The target is a peptidase C39-like domain-containing protein from Streptomyces, possibly a single domain of it. The site is a helix and the loop and strand that precede it, and the binder is a nanobody.

Target sequence: MIRGMVYAPFAEYARAEHGVDAEVHRDLTVGEIVELLDGGRQVIASVHYEIRRPHRPAPGRGGHLVLLTRRTAEGLLHFHNPSGIDADTRTAELPTDRFEPFFAGRGVSLP

Starting nanobody: DVQLQASGGGSVQAGGSLRLSCVASQNISRINSMGWYRQVPGSQRERVALIFKDKIRIAGSVEGRFTISRDNAKNSIYLQMNNLKPEDSAVYYCRALRRSIYWGQGTQVTVSS

The two are predicted to dock like this:
Amino acid sequence: MIRGMVYAPFAEYARAEHGVDAEVHRDLTVGEIVELLDGGRQVIASVHYEIRRPHRPAPGRGGHLVLLTRRTAEGLLHFHNPSGIDADTRTAELPTDRFEPFFAGRGVSLP
Amino acid sequence: DVQLQASGGGSVQAGGSLRLSCVASQNISRINSMGWYRQVPGSQRERVALIFKDKIRIAGSVEGRFTISRDNAKNSIYLQMNNLKPEDSAVYYCRALRRSIYWGQGTQVTVSS
């Protein structure tokens, strides 16, 4: 579990060392995630670890990182969860209203 | 690219009012997310107010005192700040999010007791 990751230095490092135009977001809404994904960016998002069990009530927000990659044709958020225990939990597709209760509002968008 | 020009900052006594303006280089009717953020030296920028489509969010610390509005005809958003307090002193930035994040240059607000 990665808590308290310092996004600003990460974004500056990515920009300076690898030429990646990373953007830090501190108060990101799920609607804004959709805007970023539809614009072709990916988003590293802080979510609760239990998002791997998305049908259960969210115990909280944040403390874990996932990589949002795109919105599906059905409007679902597609993301990779590197802490997934198996193939079924290493990638997921969730509606925005199912994702939102686990989301801390923090992240980094990447081109 | 969206270019943003913020203005309207200045010095006021506690209890006073200021109105910040932010003019965009593009038609803001096509920008779903616009807002105001503020920053004191040594701290991260924090969201003060957001318009997302037709919905408004105001930070709890300024709820009831600050109001955000949009005027599509003038390509502008505004932050009306009433009953200002010394803790509201900061550099205020407007922000647009459309495919990417765009920041205006800041405007200083200083509230003296």
């Amino acid at each position: 579990m990665i808590r308290g990751m310092v996004y600003a230095p990460f974004a500056e490092y990515a920009r300076a060392e690898h030429g990646v135009d990373a953007e830090v977001h501190r108060d990101l809404t799920v609607g804004e995630i959709v805007e970023l994904l539809d614009g072709g960016r990916q988003v590293i998002a802080s979510v609760h670890y239990e998002i791997r069990r998305p049908h259960r009530p969210a115990p909280g927000r944040g403390g874990h990182l996932v990589l949002l990659t795109r919105r599906t044709a059905e409007g679902l958020l597609h993301f990779h969860n590197p802490s997934g225990i198996d193939a079924d939990t290493r990638t997921a597709e969730l509606p925005t209203d199912r994702f939102e209760p686990f989301f801390a509002g923090r992240g980094v968008s990447l081109p | 690219d969206v270019q943003l020009q913020a203005s309207g900052g200045g010095s006021v006594q506690a209890g006073g009012s200021l109105r910040l303006s932010c003019v965009a280089s593009q038609n803001i009717s096509r920008i779903n997310s616009m807002g105001w953020y503020r920053q004191v030296p040594g701290s991260q920028r924090e969201r003060v107010a957001l318009i997302f489509k037709d919905k408004i969010r105001i930070a709890g610390s300024v709820e009831g005192r600050f109001t955000i509005s949009r005027d599509n005809a003038k390509n502008s958003i505004y932050l009306q700040m009433n009953n200002l307090k010394p803790e509201d002193s900061a550099v205020y930035y407007c922000r647009a999010l459309r495919r990417s994040i765009y920041w205006g240059q800041g405007t200083q607000v200083t509230v003296s007791s």

Residues are numbered sequentially along each chain, without an antibody numbering scheme. The target's strand carries Glu23 and His25, its loop Arg26, Asp27 and Thr29, and its helix Gly31, Glu32, Glu35, Leu36, Asp38 and Gly39, with Arg41 just beyond.

All structures and effects on binding described here come from computer prediction, not laboratory measurement. Mutations are always in the binder. Each variant is built on and compared with the reference, the best design so far, beginning with the starting nanobody.

What is the verdict on Phe52Asn/Ile101Asp: a help, a hindrance, or neither for predicted binding? Phe52 in CDR2 rests against target Gly31, Glu32 and Glu35. Ile101 in CDR3 lies against target Glu23 and His25, and its backbone hydrogen-bonds to Glu23.

Prediction: A large hindrance. The variant has no reliable binding pose. An aspartate may be repelled by target Glu23, but the two mutations cannot be judged separately.

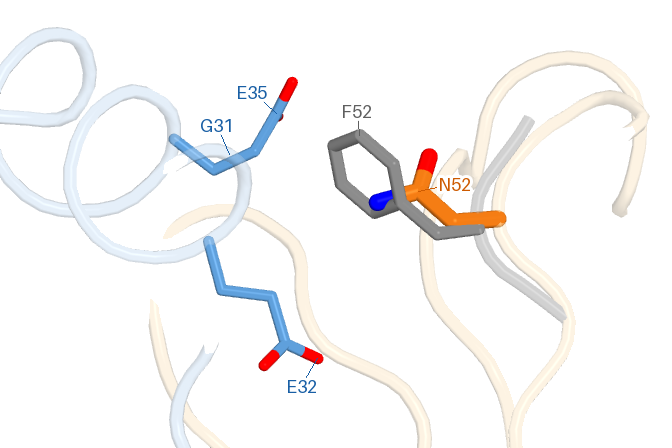
Phe52Asn, overlaid on the reference pose, near target Gly31, Glu32 and Glu35, with the old side chain gray, the new one orange and target residues blue. Each close-up shows one of several predicted models, with close polar atoms joined by dashes; some don't hold up in repeat predictions, and the text doesn't count them.

With Phe52Tyr/Ser100Ile, would the binder be expected to hold the target more firmly? Phe52 sits on the target helix, and Ser100 in CDR3 hydrogen-bonds to target Glu23.

Prediction: No, far less firmly. Again no dependable pose emerges. Isoleucine cannot make serine's side-chain hydrogen bond, and tyrosine adds a hydroxyl that needs room, so either could contribute.

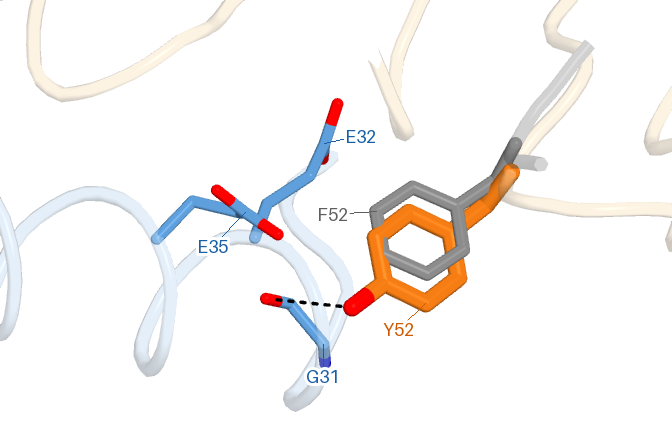
Phe52Tyr beside target Gly31, Glu32 and Glu35.

Could Leu97Tyr give the binder a tighter predicted hold? Leu97 in CDR3 nestles against target Glu32 and Leu36.

Prediction: No, a much looser hold. This mutation alone leaves the binder's placement uncertain. A long, rigid aromatic side chain probably fits poorly where leucine meets the helix.

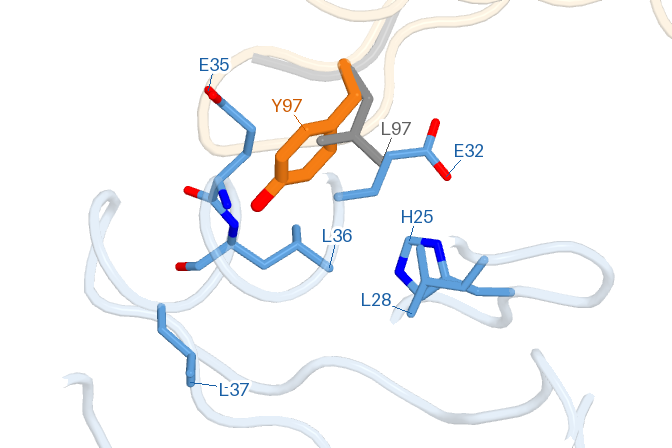
Leu97Tyr, overlaid on the reference pose, among target residues including Glu32, Glu35 and Leu36.

Is Leu97Met/Arg99Asn an improvement on the reference? Leu97 contacts target Glu32 and Leu36, while Arg99, also in CDR3, lies against target Gly39.

Prediction: No, a big step backward. No convincing complex forms. Methionine is more flexible than leucine, and asparagine removes a positive charge near an acidic helix, but the blame cannot be divided.

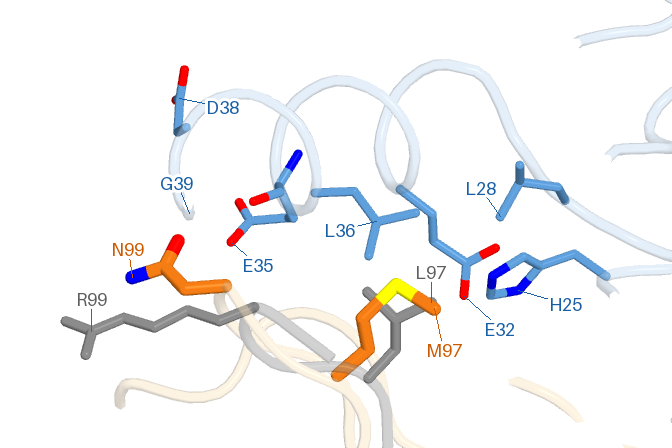
Leu97Met/Arg99Asn near target Glu32, Leu36, Asp38 and Gly39.

Should we expect Asn32Gln/Leu50Lys to leave binding intact, or change it? The binder's Asn32 in CDR1 touches and hydrogen-bonds to target Glu35. Leu50 in CDR2 only grazes target Thr29 and Glu32.

Prediction: Change it, for the better, and this variant becomes the reference. Lys50 forms salt bridges with target Asp27 and Glu32 and hydrogen-bonds to the Asp27 backbone, whereas Gln32 hardly reaches Glu35. Elsewhere, the binder's Arg47 gains a salt bridge to Asp27 and its Arg99 gains hydrogen bonds to target Glu35 and Asp38, while Ser100 loses its bond to target Glu23. A positive charge between two acids is the likely benefit, though this pair does not isolate it.

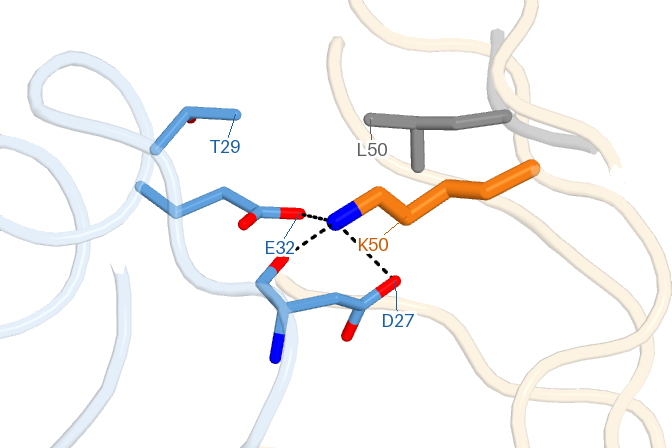
Leu50Lys with target Asp27, Thr29 and Glu32.

Relative to the reference, would Leu97His/Arg99Lys be expected to raise or lower binding? Leu97 now touches target Glu32, Glu35 and Leu36. Arg99 hydrogen-bonds through its own backbone to target Glu35, bonds to the backbone of target Asp38, and rests on Asp38 and Gly39.

Prediction: Lower it sharply. The binder finds no well-defined position. Histidine puts a polar ring beside target Leu36, and lysine keeps arginine's charge but has fewer hydrogen-bond donors. Either may matter.

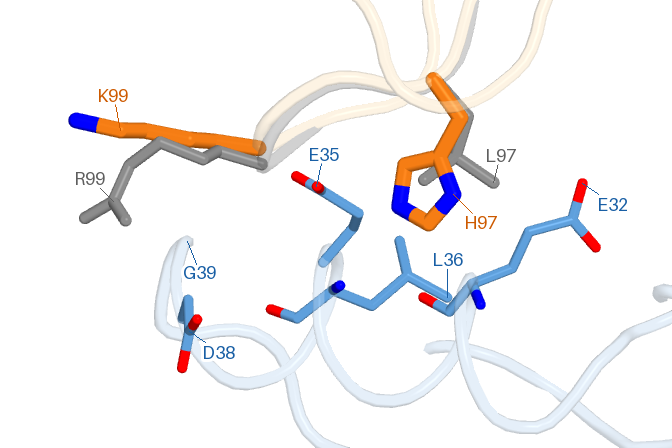
Leu97His/Arg99Lys, overlaid on the reference pose, beside target Glu32, Glu35, Leu36, Asp38 and Gly39.

Is Arg57Gly a help, a hindrance, or neither? Arg57 in CDR2 hydrogen-bonds to the backbone of target Asp27.

Prediction: Neither, really, so the reference stays. Glycine makes no lasting contact with the target. The lost bond seems dispensable, perhaps because the binder's Lys50 and Arg47 already engage Asp27.

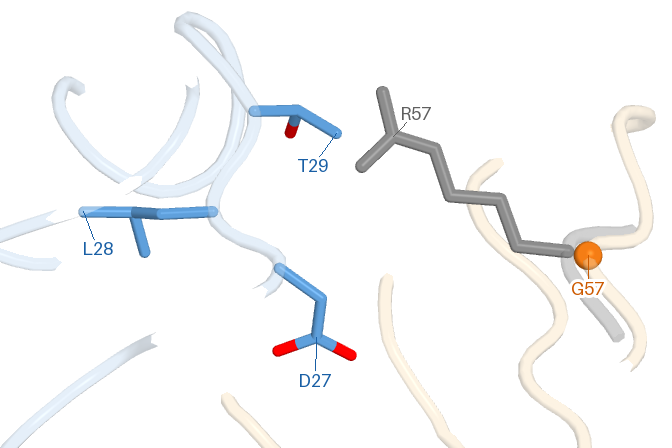
Arg57Gly near target Asp27, Leu28 and Thr29.

Would the binder be predicted to grip more firmly with Arg98Lys? Arg98 in CDR3 only brushes target Glu35.

Prediction: No, less firmly. Lys98 keeps both the charge and the marginal contact, so the contacts do not explain the decline.

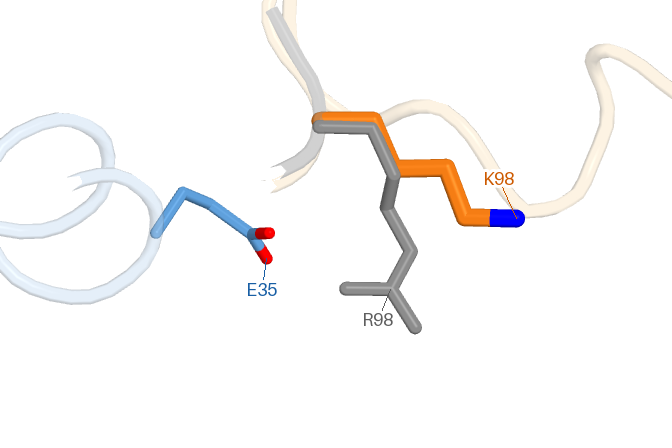
Arg98Lys beside target Glu35.

Could Lys50His tighten the modelled hold on the target? Lys50 bridges target Asp27 and Glu32 and hydrogen-bonds to the Asp27 backbone.

Prediction: No, the hold is far looser. The variant cannot be placed with confidence. Histidine is shorter and mostly uncharged at neutral pH, so it probably cannot serve both acids.

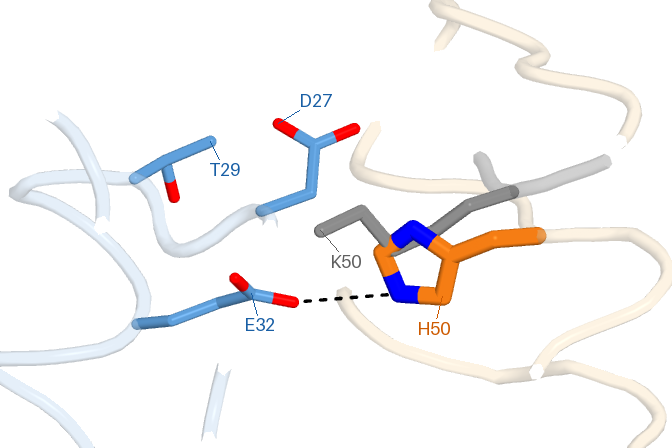
Lys50His with target Asp27, Thr29 and Glu32.

Does Phe52Glu improve on the reference? Phe52 at this stage rests on target Gly31 and Glu32.

Prediction: Yes, an improvement, and it becomes the reference. Glu52 hydrogen-bonds to target Thr29 and touches Thr29 and Glu32. The binder's Gln32 settles onto target Gly31, Glu32 and Glu35, although Arg95 loses its salt bridge to Glu32. Bringing an acid near target Glu32 would normally be costly. The new hydrogen bond and closer CDR1 fit may outweigh that, with Lys50 possibly softening the repulsion.

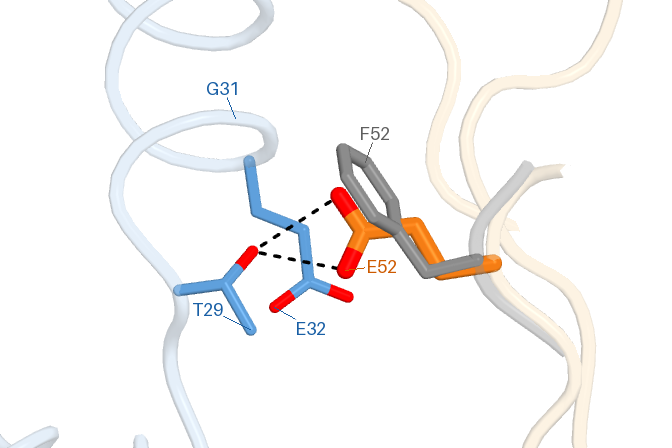
Phe52Glu beside target Thr29, Gly31 and Glu32.

Should we expect Lys50Leu to preserve binding, or change it? Lys50 still pairs with target Asp27 and Glu32, and this mutation restores the starting residue.

Prediction: Change it, much for the worse. Leu50 scarcely meets target Thr29 and Glu32. The binder's Tyr37 also loses a hydrogen bond to target Asp27, and Arg47 trades its salt bridge there for a backbone contact. This single reversal shows the lysine's value in the current reference, most likely as a counter-charge to the two acids.

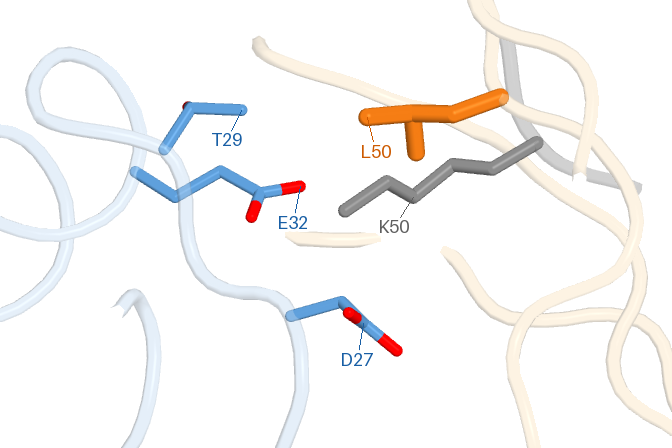
Lys50Leu with target Asp27, Thr29 and Glu32.

Is Glu52Asp/Arg99Trp predicted to raise or lower binding? Glu52 hydrogen-bonds to target Thr29 and touches Glu32. Arg99 hydrogen-bonds to target Glu35 and Asp38 and lies on Gly39.

Prediction: Lower it, by a wide margin. Asp52 keeps the Thr29 bond and stays near the like charge of Glu32. Trp99 covers target Glu35, Asp38 and Gly39 and keeps the backbone bond to Glu35, but loses the one to Asp38. Further off, the binder's Gln44, Ile101 and Trp103 lose contacts with target Arg26, Leu36 and Glu23, respectively. Tryptophan's bulk and lack of charge may be responsible, though the shorter acid could contribute.

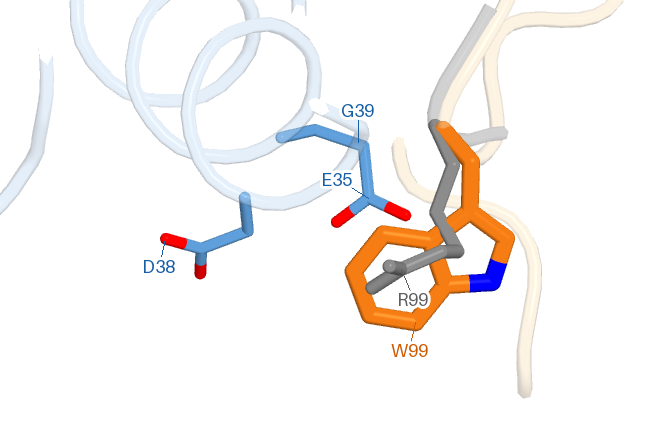
Arg99Trp beside target Glu35, Asp38 and Gly39.

What is the verdict on Leu97Ile: help, hindrance, or neither? Leu97 lies against target Glu32, Glu35 and Leu36.

Prediction: A help, and this variant becomes the reference. Ile97 keeps the contacts with Glu32 and Leu36 but leaves Glu35. The binder's Arg95 gives up a hydrogen bond to target His25 and regains its salt bridge to Glu32, and Ile101 reaches target Arg41. Isoleucine has leucine's size and hydrophobicity but branches nearer the backbone, which may seat CDR3 better.

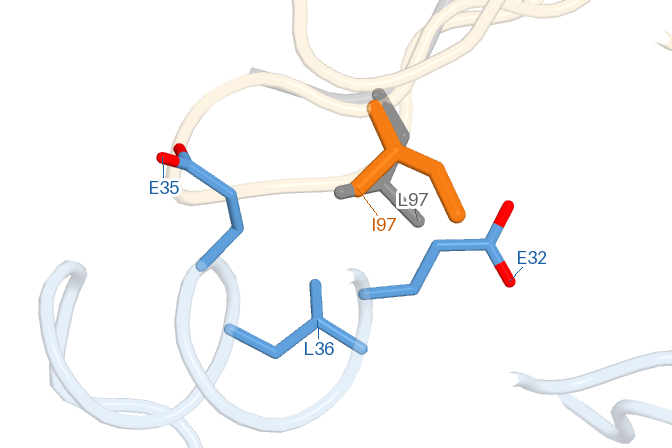
Leu97Ile against target Glu32, Glu35 and Leu36.

With Gln32Asn/Lys50Ser, would the binder be expected to hold on more firmly? The binder's Gln32 lies along target Gly31, Glu32 and Glu35, and Lys50 bridges target Asp27 and Glu32.

Prediction: No, much less firmly. Asn32 recovers its hydrogen bond to Glu35, but Ser50 has no stable target contact, and the binder's Tyr37 lets go of Asp27. Given the single mutations at position 50, losing lysine is the likelier cause, though the effect of Asn32 is not separated.

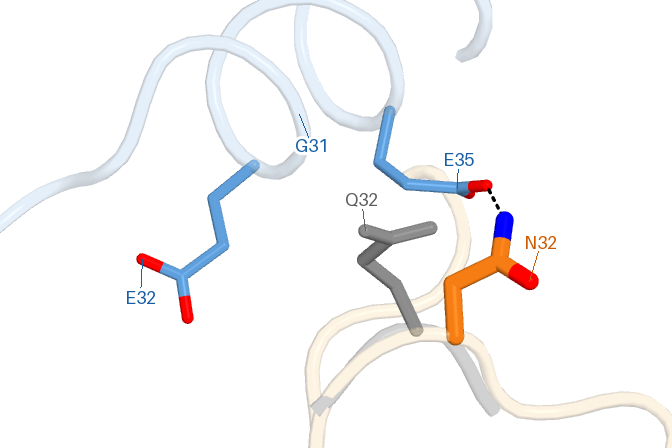
Gln32Asn beside target Gly31, Glu32 and Glu35.

Could Lys50Tyr give a tighter predicted hold? Lys50 makes its salt bridges to target Asp27 and Glu32, along with the bond to the Asp27 backbone.

Prediction: No, a looser hold. Tyr50 makes only glancing contact with Glu32. Tyrosine is long and can donate a hydrogen bond, but that apparently cannot replace a positive charge here.

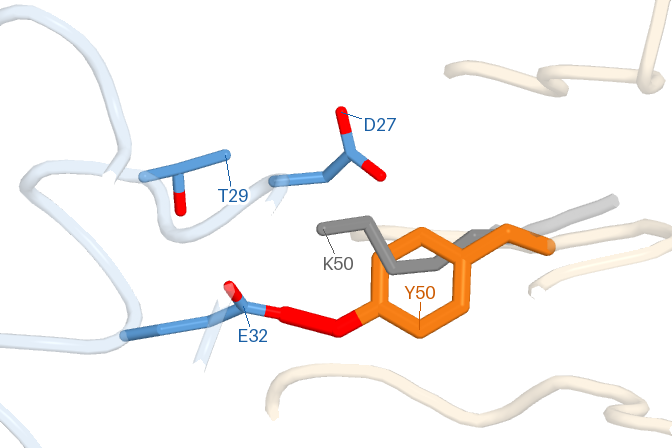
Lys50Tyr with target Asp27, Thr29 and Glu32.

Is Arg95Asn an improvement on the reference? Arg95 in CDR3 forms a salt bridge with target Glu32.

Prediction: No, a large step backward. Asn95 makes no sustained contact, and the binder's Gln32 comes away from target Gly31, Glu32 and Glu35. A short, neutral side chain probably leaves Glu32 less well compensated and lets the neighboring contacts slip.

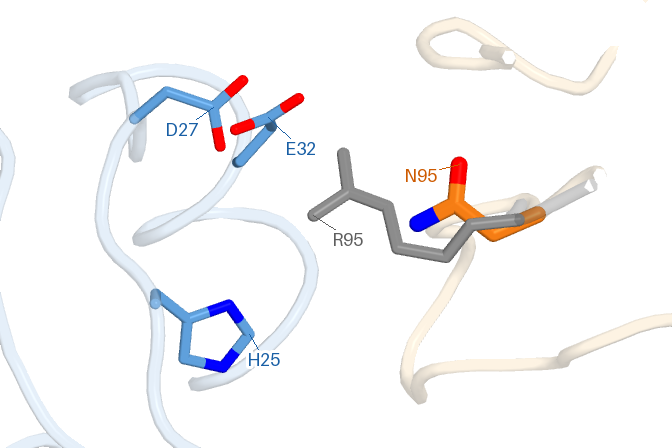
Arg95Asn near target His25, Asp27 and Glu32.

The best design overall carries Asn32Gln/Leu50Lys/Phe52Glu/Leu97Ile. It is predicted to bind far better than the starting nanobody, with a confidently modelled interface.

Final nanobody: DVQLQASGGGSVQAGGSLRLSCVASQNISRIQSMGWYRQVPGSQRERVAKIEKDKIRIAGSVEGRFTISRDNAKNSIYLQMNNLKPEDSAVYYCRAIRRSIYWGQGTQVTVSS

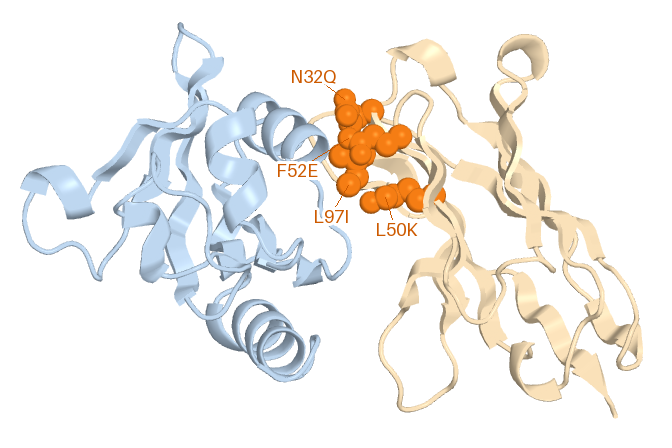
The final complex, with the target pale blue, the binder pale orange and the side chains that differ from the start as orange spheres.

Above all, the predictions favor long, positive side chains facing the target's acids: binder Lys50 between target Asp27 and Glu32, and binder Arg95 on Glu32. Every neutral replacement tried at these positions fares worse. Position 97 suits a branched aliphatic residue against target Leu36, with isoleucine ahead of leucine and tyrosine far behind. Position 52 favors glutamate over phenylalanine, with a hydrogen bond to target Thr29, so an acidic site does not rule out every acid in the binder.

Arginine is preferred to lysine at binder position 98. It is also the safer choice at 99, against the end of the target helix, although its replacements were only tried in pairs. The binder's Gln32 and Ser33 support the helix contact, Tyr37, Gln44 and Arg47 meet the target loop, and Ile101 and Trp103 meet the strand, but none of these was mutated alone. Arg57 appears dispensable. What the predictions most clearly warn against is removing the charge at 50 or 95, or placing a bulky ring at 97.